Engineer: The target is a DUF1579 domain-containing protein from Micrococcaceae.

Target sequence: MAREPEPALEQLDVLVGDWETSIPGAETRGRTTFEWLEGGGFLIQRSTVERPEYPNSVSIIGATGSDGAFQQHYYDSRGVARIYDITLKDNVLTLFRDGPDWPQRFVGRFSEDGNTITARLERGTYPGGPLEHDFDMLYTRVTPQHGQIPGPVGT

Starting minibinder: MSEKEEKAKKIIKDFLRENPKYLGSAYLALAMLTEAFKKNGLNVTENEFYKYYQEVRAEVEKELREKQ

Predicted starting complex, target first:
Amino acid sequence: MAREPEPALEQLDVLVGDWETSIPGAETRGRTTFEWLEGGGFLIQRSTVERPEYPNSVSIIGATGSDGAFQQHYYDSRGVARIYDITLKDNVLTLFRDGPDWPQRFVGRFSEDGNTITARLERGTYPGGPLEHDFDMLYTRVTPQHGQIPGPVGT
Amino acid sequence: MSEKEEKAKKIIKDFLRENPKYLGSAYLALAMLTEAFKKNGLNVTENEFYKYYQEVRAEVEKELREKQ
Repeated sequence: MAREPEPALEQLDVLVGDWETSIPGAETRGRTTFEWLEGGGFLIQRSTVERPEYPNSVSIIGATGSDGAFQQHYYDSRGVARIYDITLKDNVLTLFRDGPDWPQRFVGRFSEDGNTITARLERGTYPGGPLEHDFDMLYTRVTPQHGQIPGPVGT
Repeated sequence: MSEKEEKAKKIIKDFLRENPKYLGSAYLALAMLTEAFKKNGLNVTENEFYKYYQEVRAEVEKELREKQ
């Protein structure tokens, strides 16, 4: 019998699709896609950046068993591997890791129509320490949609 | 201090002196410096870079304040 997606993962359906990414401080653009893995148990994220100085990446996102809590396993073309804790609440997407060496946080806010995410990346120098701004990102849907995207129910 | 660390920090320091806008972003600085490390035969990991960058940034910021 087919297993339905975890109810918490339905919240991430707002990410699904094709996005142009912009990194204004790097004067470059990229592409990010989110799509459900067959069976709906994981969201797959792939990102590319036009300038070769910046890494391409793939990530797998899944539920952690707590309401509204997810985890991203991130891998990039530099050989970097990371795990981020994810929350999505009140149209704010947050990815965070406290270590093991130094903390990093992504904070992105969806526009009301769900077609843009305005985000900042922050970093610190030691676990538990203060974070400072590092760079900004902007995500814009390649094919805009009207209103909130329904969850994975009925997909 | 290892020879790799000494060489990497010199590369970062020279870059930040010439390009002070990168004092504000370790991510952007690393992207610009990756090829320079390769050309100098240095295998600098992201964690190593970040540690070196923090120390060098503090030194360059101090230099700029003292020039003012």

Analyst: Every structure and binding outcome here is computed rather than measured.

Engineer: Binder Leu28 rests against the target's Gly25, Ala26 and Tyr54, and binder Ala31 against its Glu53 and Tyr54. What's the verdict on L28R with A31L?

Analyst: Unfavorable: much weaker predicted binding, so the starting design remains the incumbent. No reliable bound arrangement emerges. Arginine may bring charge into a nonpolar contact, or leucine may crowd alanine's space.

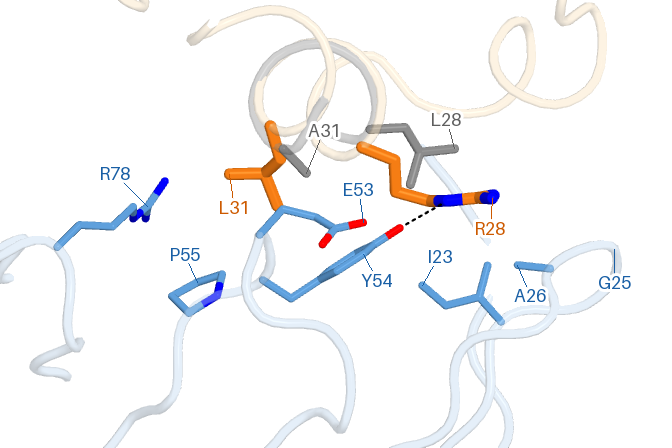
L28R and A31L near target Gly25, Ala26, Glu53 and Tyr54, with old side chains gray, new ones orange and target residues blue. Here and below, any dashes link polar atoms that lie close in one sampled model; the description keeps to bonds found in a majority of the models.

Engineer: Binder Glu35 has no lasting contact, while Tyr50 lies against target Trp102 and Arg123. Is E35A with Y50Q an upgrade or a downgrade?

Analyst: Neither; a predicted sideways move, and the incumbent stays. Ala35 makes no lasting contact either. Gln50 still meets Trp102 and hydrogen-bonds to Arg123, perhaps compensating for the lost ring.

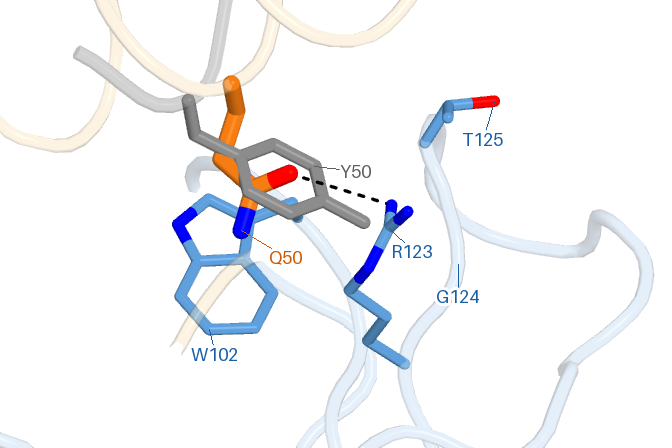
Y50Q beside target Trp102 and Arg123.

Engineer: Does L28E with Y53E hurt? Binder Leu28 covers the patch around target Ala26, and binder Tyr53 only grazes target Arg123.

Analyst: Yes, it hurts predicted binding, and the variant has no dependable placement. Burying glutamate where leucine sat could be costly, though Y53E may contribute.

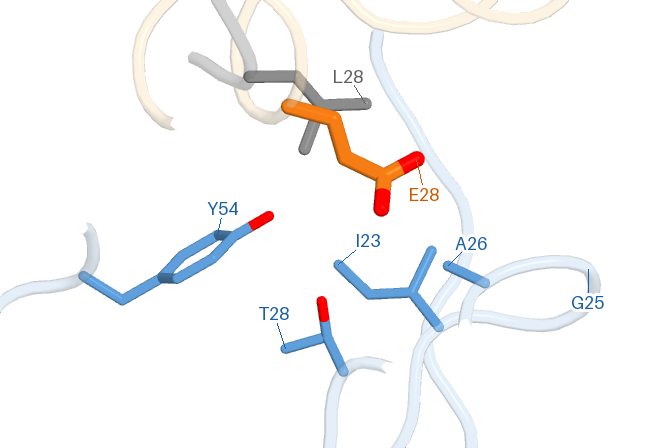
L28E near target Gly25, Ala26 and Tyr54.

Engineer: Binder Glu46 forms salt bridges with target Arg78 and Arg82 and touches Val80. Should I expect a boost from E46K plus Y53H, at that grazing tyrosine?

Analyst: No, expect a steep decline. The complex is left unresolved. Lysine would face positively charged arginines, so repulsion is a plausible cause.

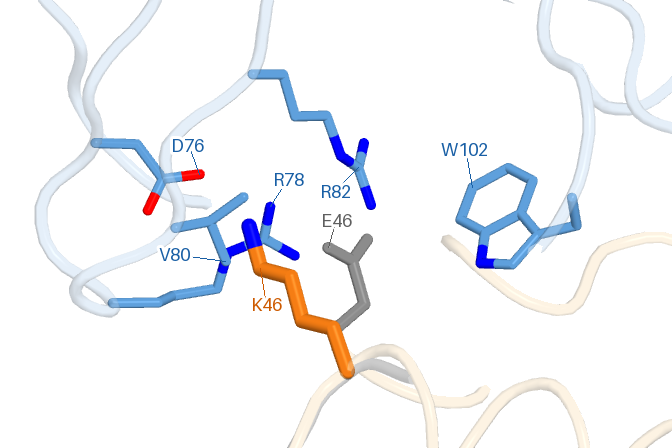
E46K overlaid on the incumbent's pose, near target Arg78, Val80 and Arg82.

Engineer: If we introduced L28F and Q54L, should the binder improve? Its Leu28 meets target Tyr54, and its Gln54 leans on target Thr125.

Analyst: No, a large decline is expected, with no trustworthy binding geometry. Phenylalanine keeps the nonpolar character but may be the wrong shape. Leu54 could also be responsible.

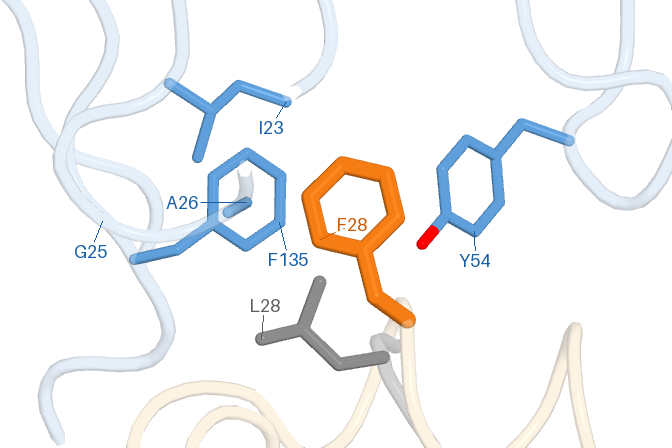
L28F near target Gly25, Ala26 and Tyr54.

Engineer: Binder Tyr27 sits against target Tyr54 and Phe135, its backbone hydrogen-bonded to Asp134. What's the verdict on Y27I with Y53H, again at the interface's edge?

Analyst: Indifferent: no real predicted change, so neither is kept. Ile27 retains target Asp134 and Phe135, trading Tyr54 for Trp102, Leu121 and Arg123. His53 has no persistent contact. Binder Met32 gains target Arg51, while binder Ala31 loses target Glu53. Since Y53H is tolerated here, E46K looks the likelier cause of that earlier decline.

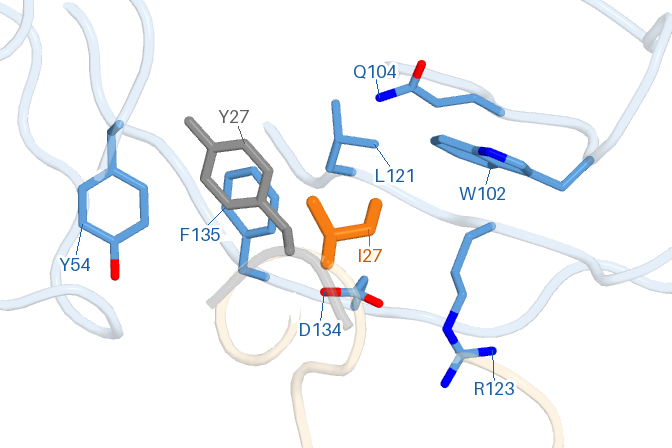
Y27I among target Trp102, Leu121, Arg123, Asp134 and Phe135.

Engineer: Is E46S with Y50N an upgrade or a downgrade? They replace the binder's partners for target Arg78 and Arg82, and for Trp102 and Arg123.

Analyst: A large predicted downgrade, without a credible docked structure. Serine cannot form salt bridges, and asparagine may be too short to reach where tyrosine or glutamine does.

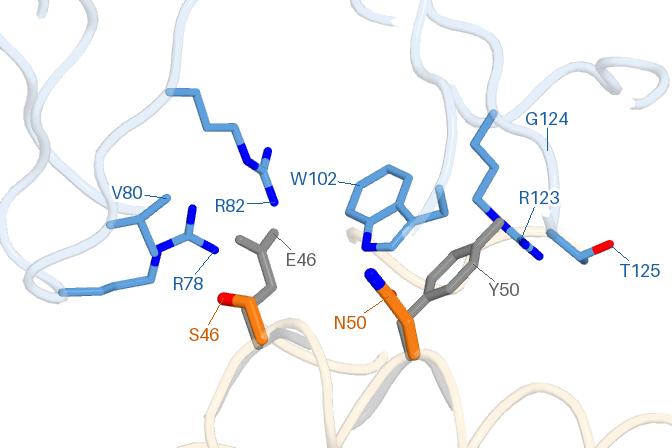
E46S and Y50N overlaid on the incumbent's pose, near target Arg78, Arg82, Trp102 and Arg123.

Engineer: Does L28E with Y50M hurt? The old residues contact the target's Ala26 patch and its Trp102, respectively.

Analyst: Yes, predicted binding suffers badly, and the binder's placement is uncertain. L28E has now accompanied declines with different partners, which casts suspicion on it without clearing methionine.

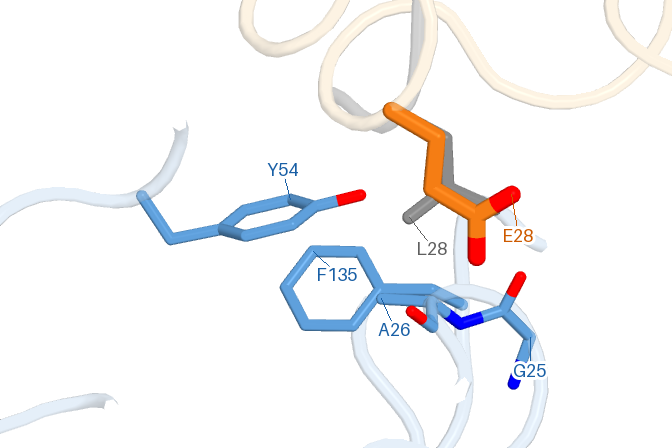
L28E overlaid on the incumbent's pose, near target Gly25, Ala26 and Tyr54.

Engineer: Should I expect L28M with E46D to boost binding? The originals meet target Tyr54 and the Arg78–Arg82 pair, respectively.

Analyst: No, expect a sharp decline, with no settled pose. Both substitutions are conservative, so geometry may matter: methionine lacks leucine's branching, and aspartate has glutamate's charge but less reach.

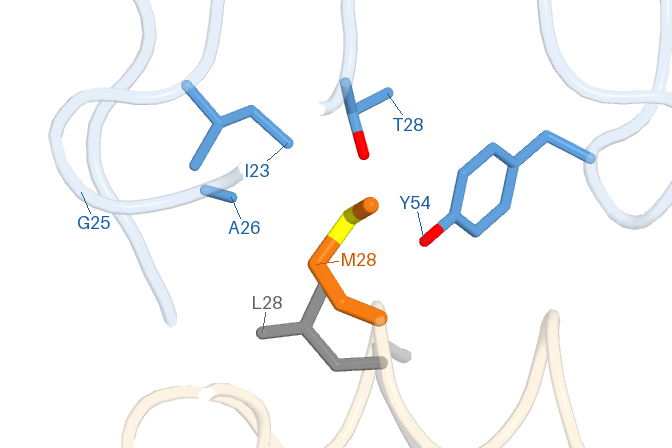
L28M near target Gly25, Ala26 and Tyr54.

Engineer: Binder Ser25, in a loop, hydrogen-bonds to target Asp134, including its backbone. Binder Met32 touches target Glu53 and Tyr54. Would introducing S25P and M32Q bring improvement?

Analyst: No, a major decline is expected, and the interface cannot be reliably placed. Proline has neither a hydroxyl nor a backbone NH to donate hydrogen bonds, and glutamine makes methionine's contact more polar. Either could matter.

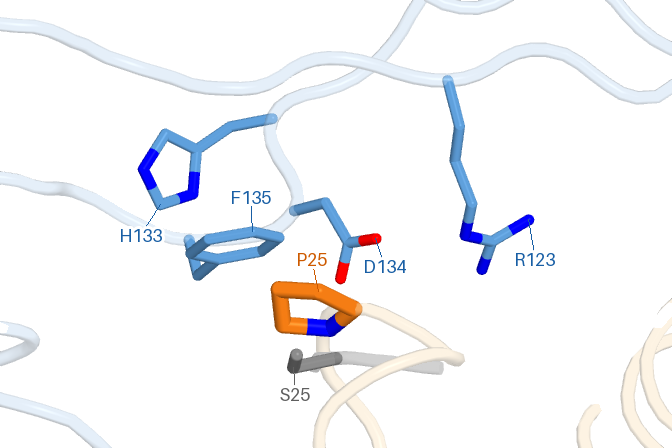
S25P overlaid on the incumbent's pose, near target His133, Asp134 and Phe135.

Engineer: What's the verdict on Y27E with L28A? Both original binder residues lie against target Tyr54.

Analyst: Unfavorable: far weaker predicted binding and no convincing complex. The pair probably strips away nonpolar packing, while bringing negative charge near target Asp134.

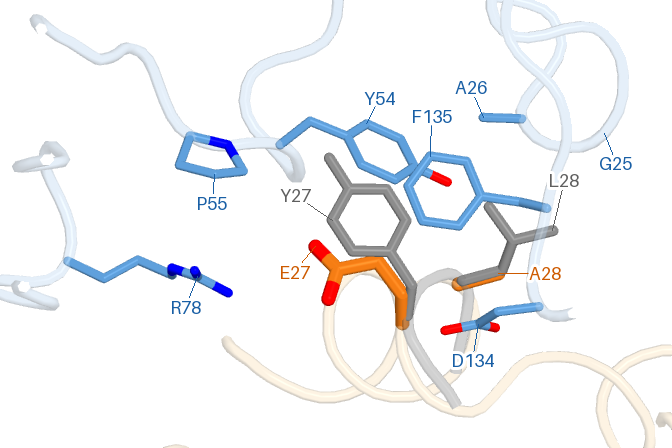
Y27E and L28A overlaid on the incumbent's pose, near target Tyr54, Asp134 and Phe135.

Engineer: Binder Ala31 nestles against target Glu53 and Tyr54, and binder Gln54 against Thr125. Is A31Y with Q54W an upgrade or a downgrade?

Analyst: A predicted downgrade, so the starting design is still the incumbent. No firm pose shows what the rings touch, but either might be too bulky.

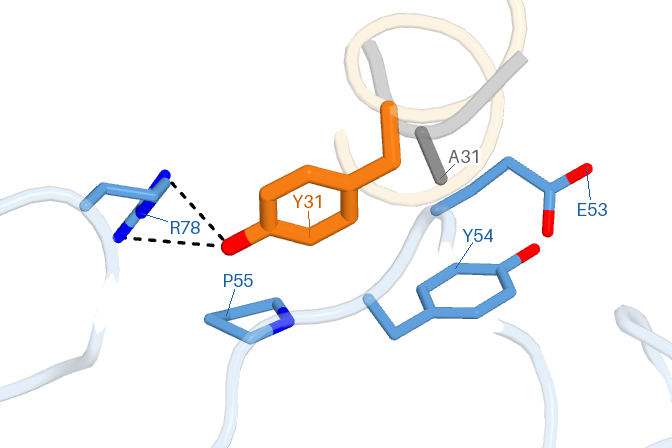
A31Y near target Glu53, Tyr54 and Pro55.

Engineer: Binder Asn47 hydrogen-bonds to target Asp101 and Trp102, and Tyr50 contacts Trp102 and Arg123. Does N47D with Y50Q hurt?

Analyst: No, it helps predicted binding greatly, and this variant becomes the incumbent. Asp47 keeps the Trp102 hydrogen bond and gains a salt bridge to target Arg82, despite like-charged Asp101 nearby. Gln50 again touches Trp102 and hydrogen-bonds to Arg123. Y50Q changed little alongside E35A, which suggests the salt bridge matters, although N47D is never seen alone.

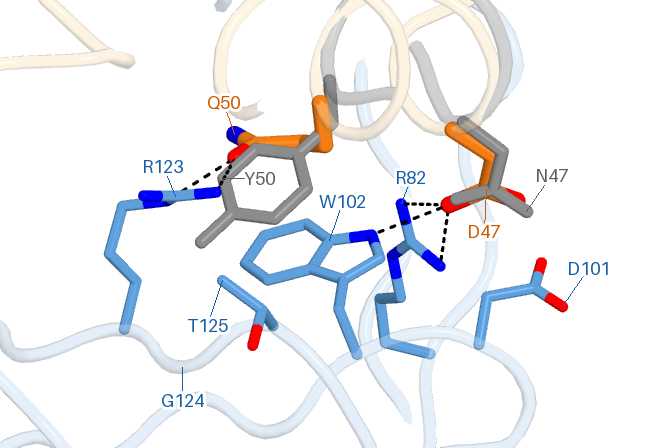
N47D and Y50Q beside target Arg82, Asp101, Trp102 and Arg123.

Engineer: On this incumbent, Gln54 touches target Thr125, and Arg57 forms a salt bridge with target Glu132 while sitting near Arg123. Should I expect a boost from Q54L with R57Q?

Analyst: No, expect a large decline; both are discarded. Leu54 packs against Arg123 and Thr125, but Gln57 holds no stable contact. Losing the salt bridge may outweigh any relief from repulsion. However, Q54L also accompanied an earlier decline, so it may share the blame.

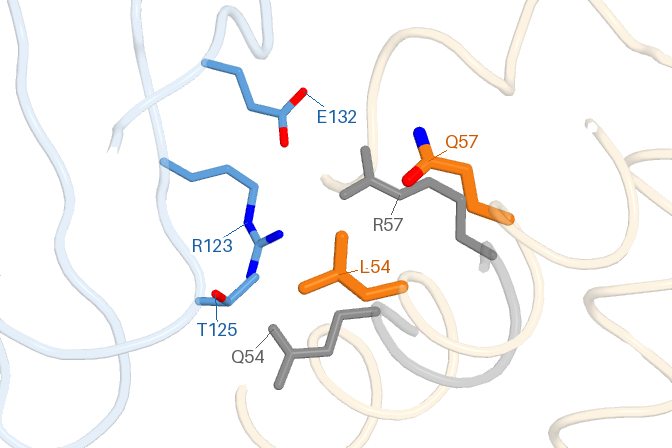
Q54L and R57Q near target Arg123, Thr125 and Glu132.

Engineer: Binder Ala26 touches target Arg123 and bonds to Asp134 through its backbone, while Gln50 links Trp102 and Arg123. If we introduced A26N and Q50Y, should we expect improvement?

Analyst: No, expect a steep drop, leaving the incumbent in place. Asn26 keeps alanine's contacts and adds a hydrogen bond to Arg123. Tyr50 packs against target Trp102, Arg123 and Gly124, swapping the Arg123 hydrogen bond for one to Gly124's backbone. Binder Tyr27 gains target Pro55, and binder Glu46 trades Trp102 for Val80. These contacts don't explain the drop.

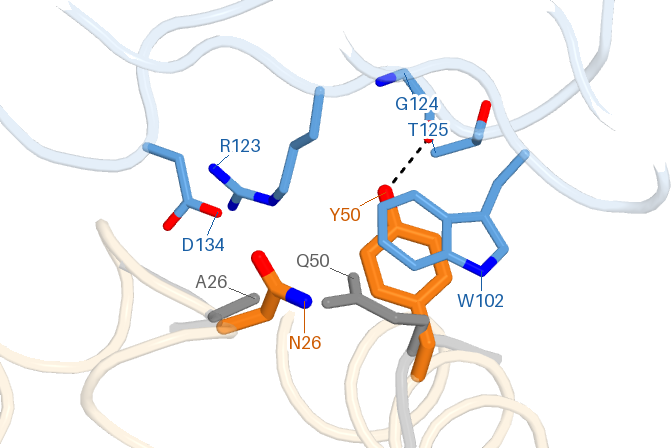
A26N and Q50Y near target Trp102, Arg123, Gly124 and Asp134.

Engineer: Binder Leu30 just brushes target Arg78, and binder Gln54 rests on Thr125. What's the verdict on L30N with Q54V?

Analyst: Favorable: stronger predicted binding, and both join the incumbent. Asn30 still only brushes Arg78, Val54 keeps the Thr125 contact, and binder Glu46 picks up target Val80. Compact valine may suit threonine's methyl group, but the contacts change too little to explain the gain or credit either substitution.

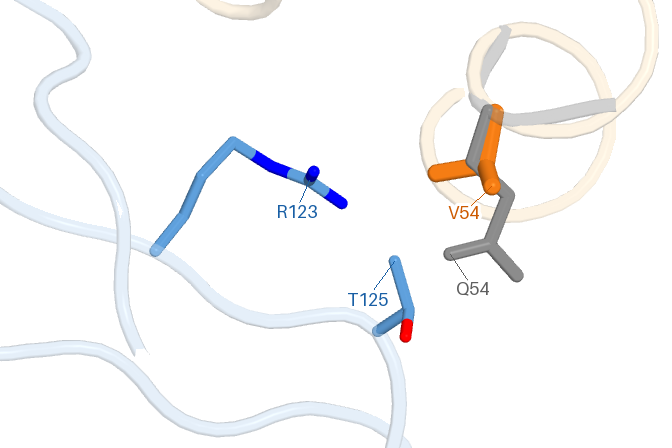
Q54V beside target Arg123 and Thr125.

Engineer: Which design is best overall?

Analyst: The one from that step, carrying L30N, N47D, Y50Q and Q54V. It is predicted to bind far better than the start, with a confidently modelled interface.

Final sequence: MSEKEEKAKKIIKDFLRENPKYLGSAYLANAMLTEAFKKNGLNVTEDEFQKYYVEVRAEVEKELREKQ

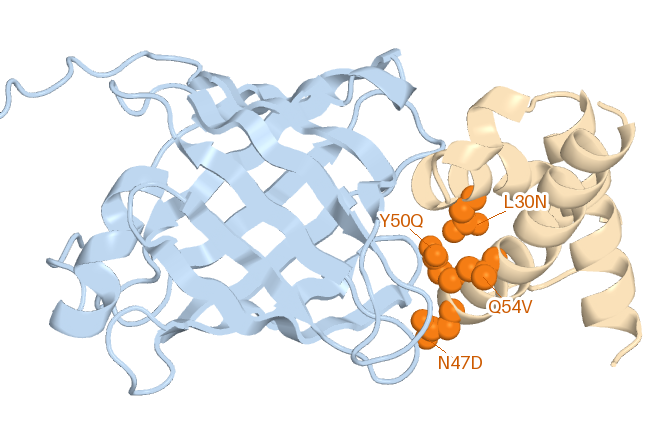
The final complex, with the target pale blue, the binder pale orange and side chains that differ from the start as orange spheres.

Engineer: What does this target want from a binder?

Analyst: The predictions favor keeping binder Ser25 and the backbone at positions 26 and 27 hydrogen-bonded to target Asp134. Around the target's Tyr54 and Phe135, they favor nonpolar packing from the binder: tyrosine or isoleucine at 27, leucine at 28 and small alanine at 31.

On the neighboring binder helix, they favor Glu46 and Asp47 facing the target's Arg78–Arg82 patch, Gln50 linking target Trp102 and Arg123, compact Val54 against Thr125, and Arg57 paired with Glu132. Polar Asn30 is accommodated at the edge.

They disfavor replacing binder Leu28, reversing or shortening Glu46, enlarging Ala31, putting proline at 25, asparagine at 26 or glutamate at 27, and removing Arg57's charge. Because substitutions always come in pairs, each of these preferences is an inference.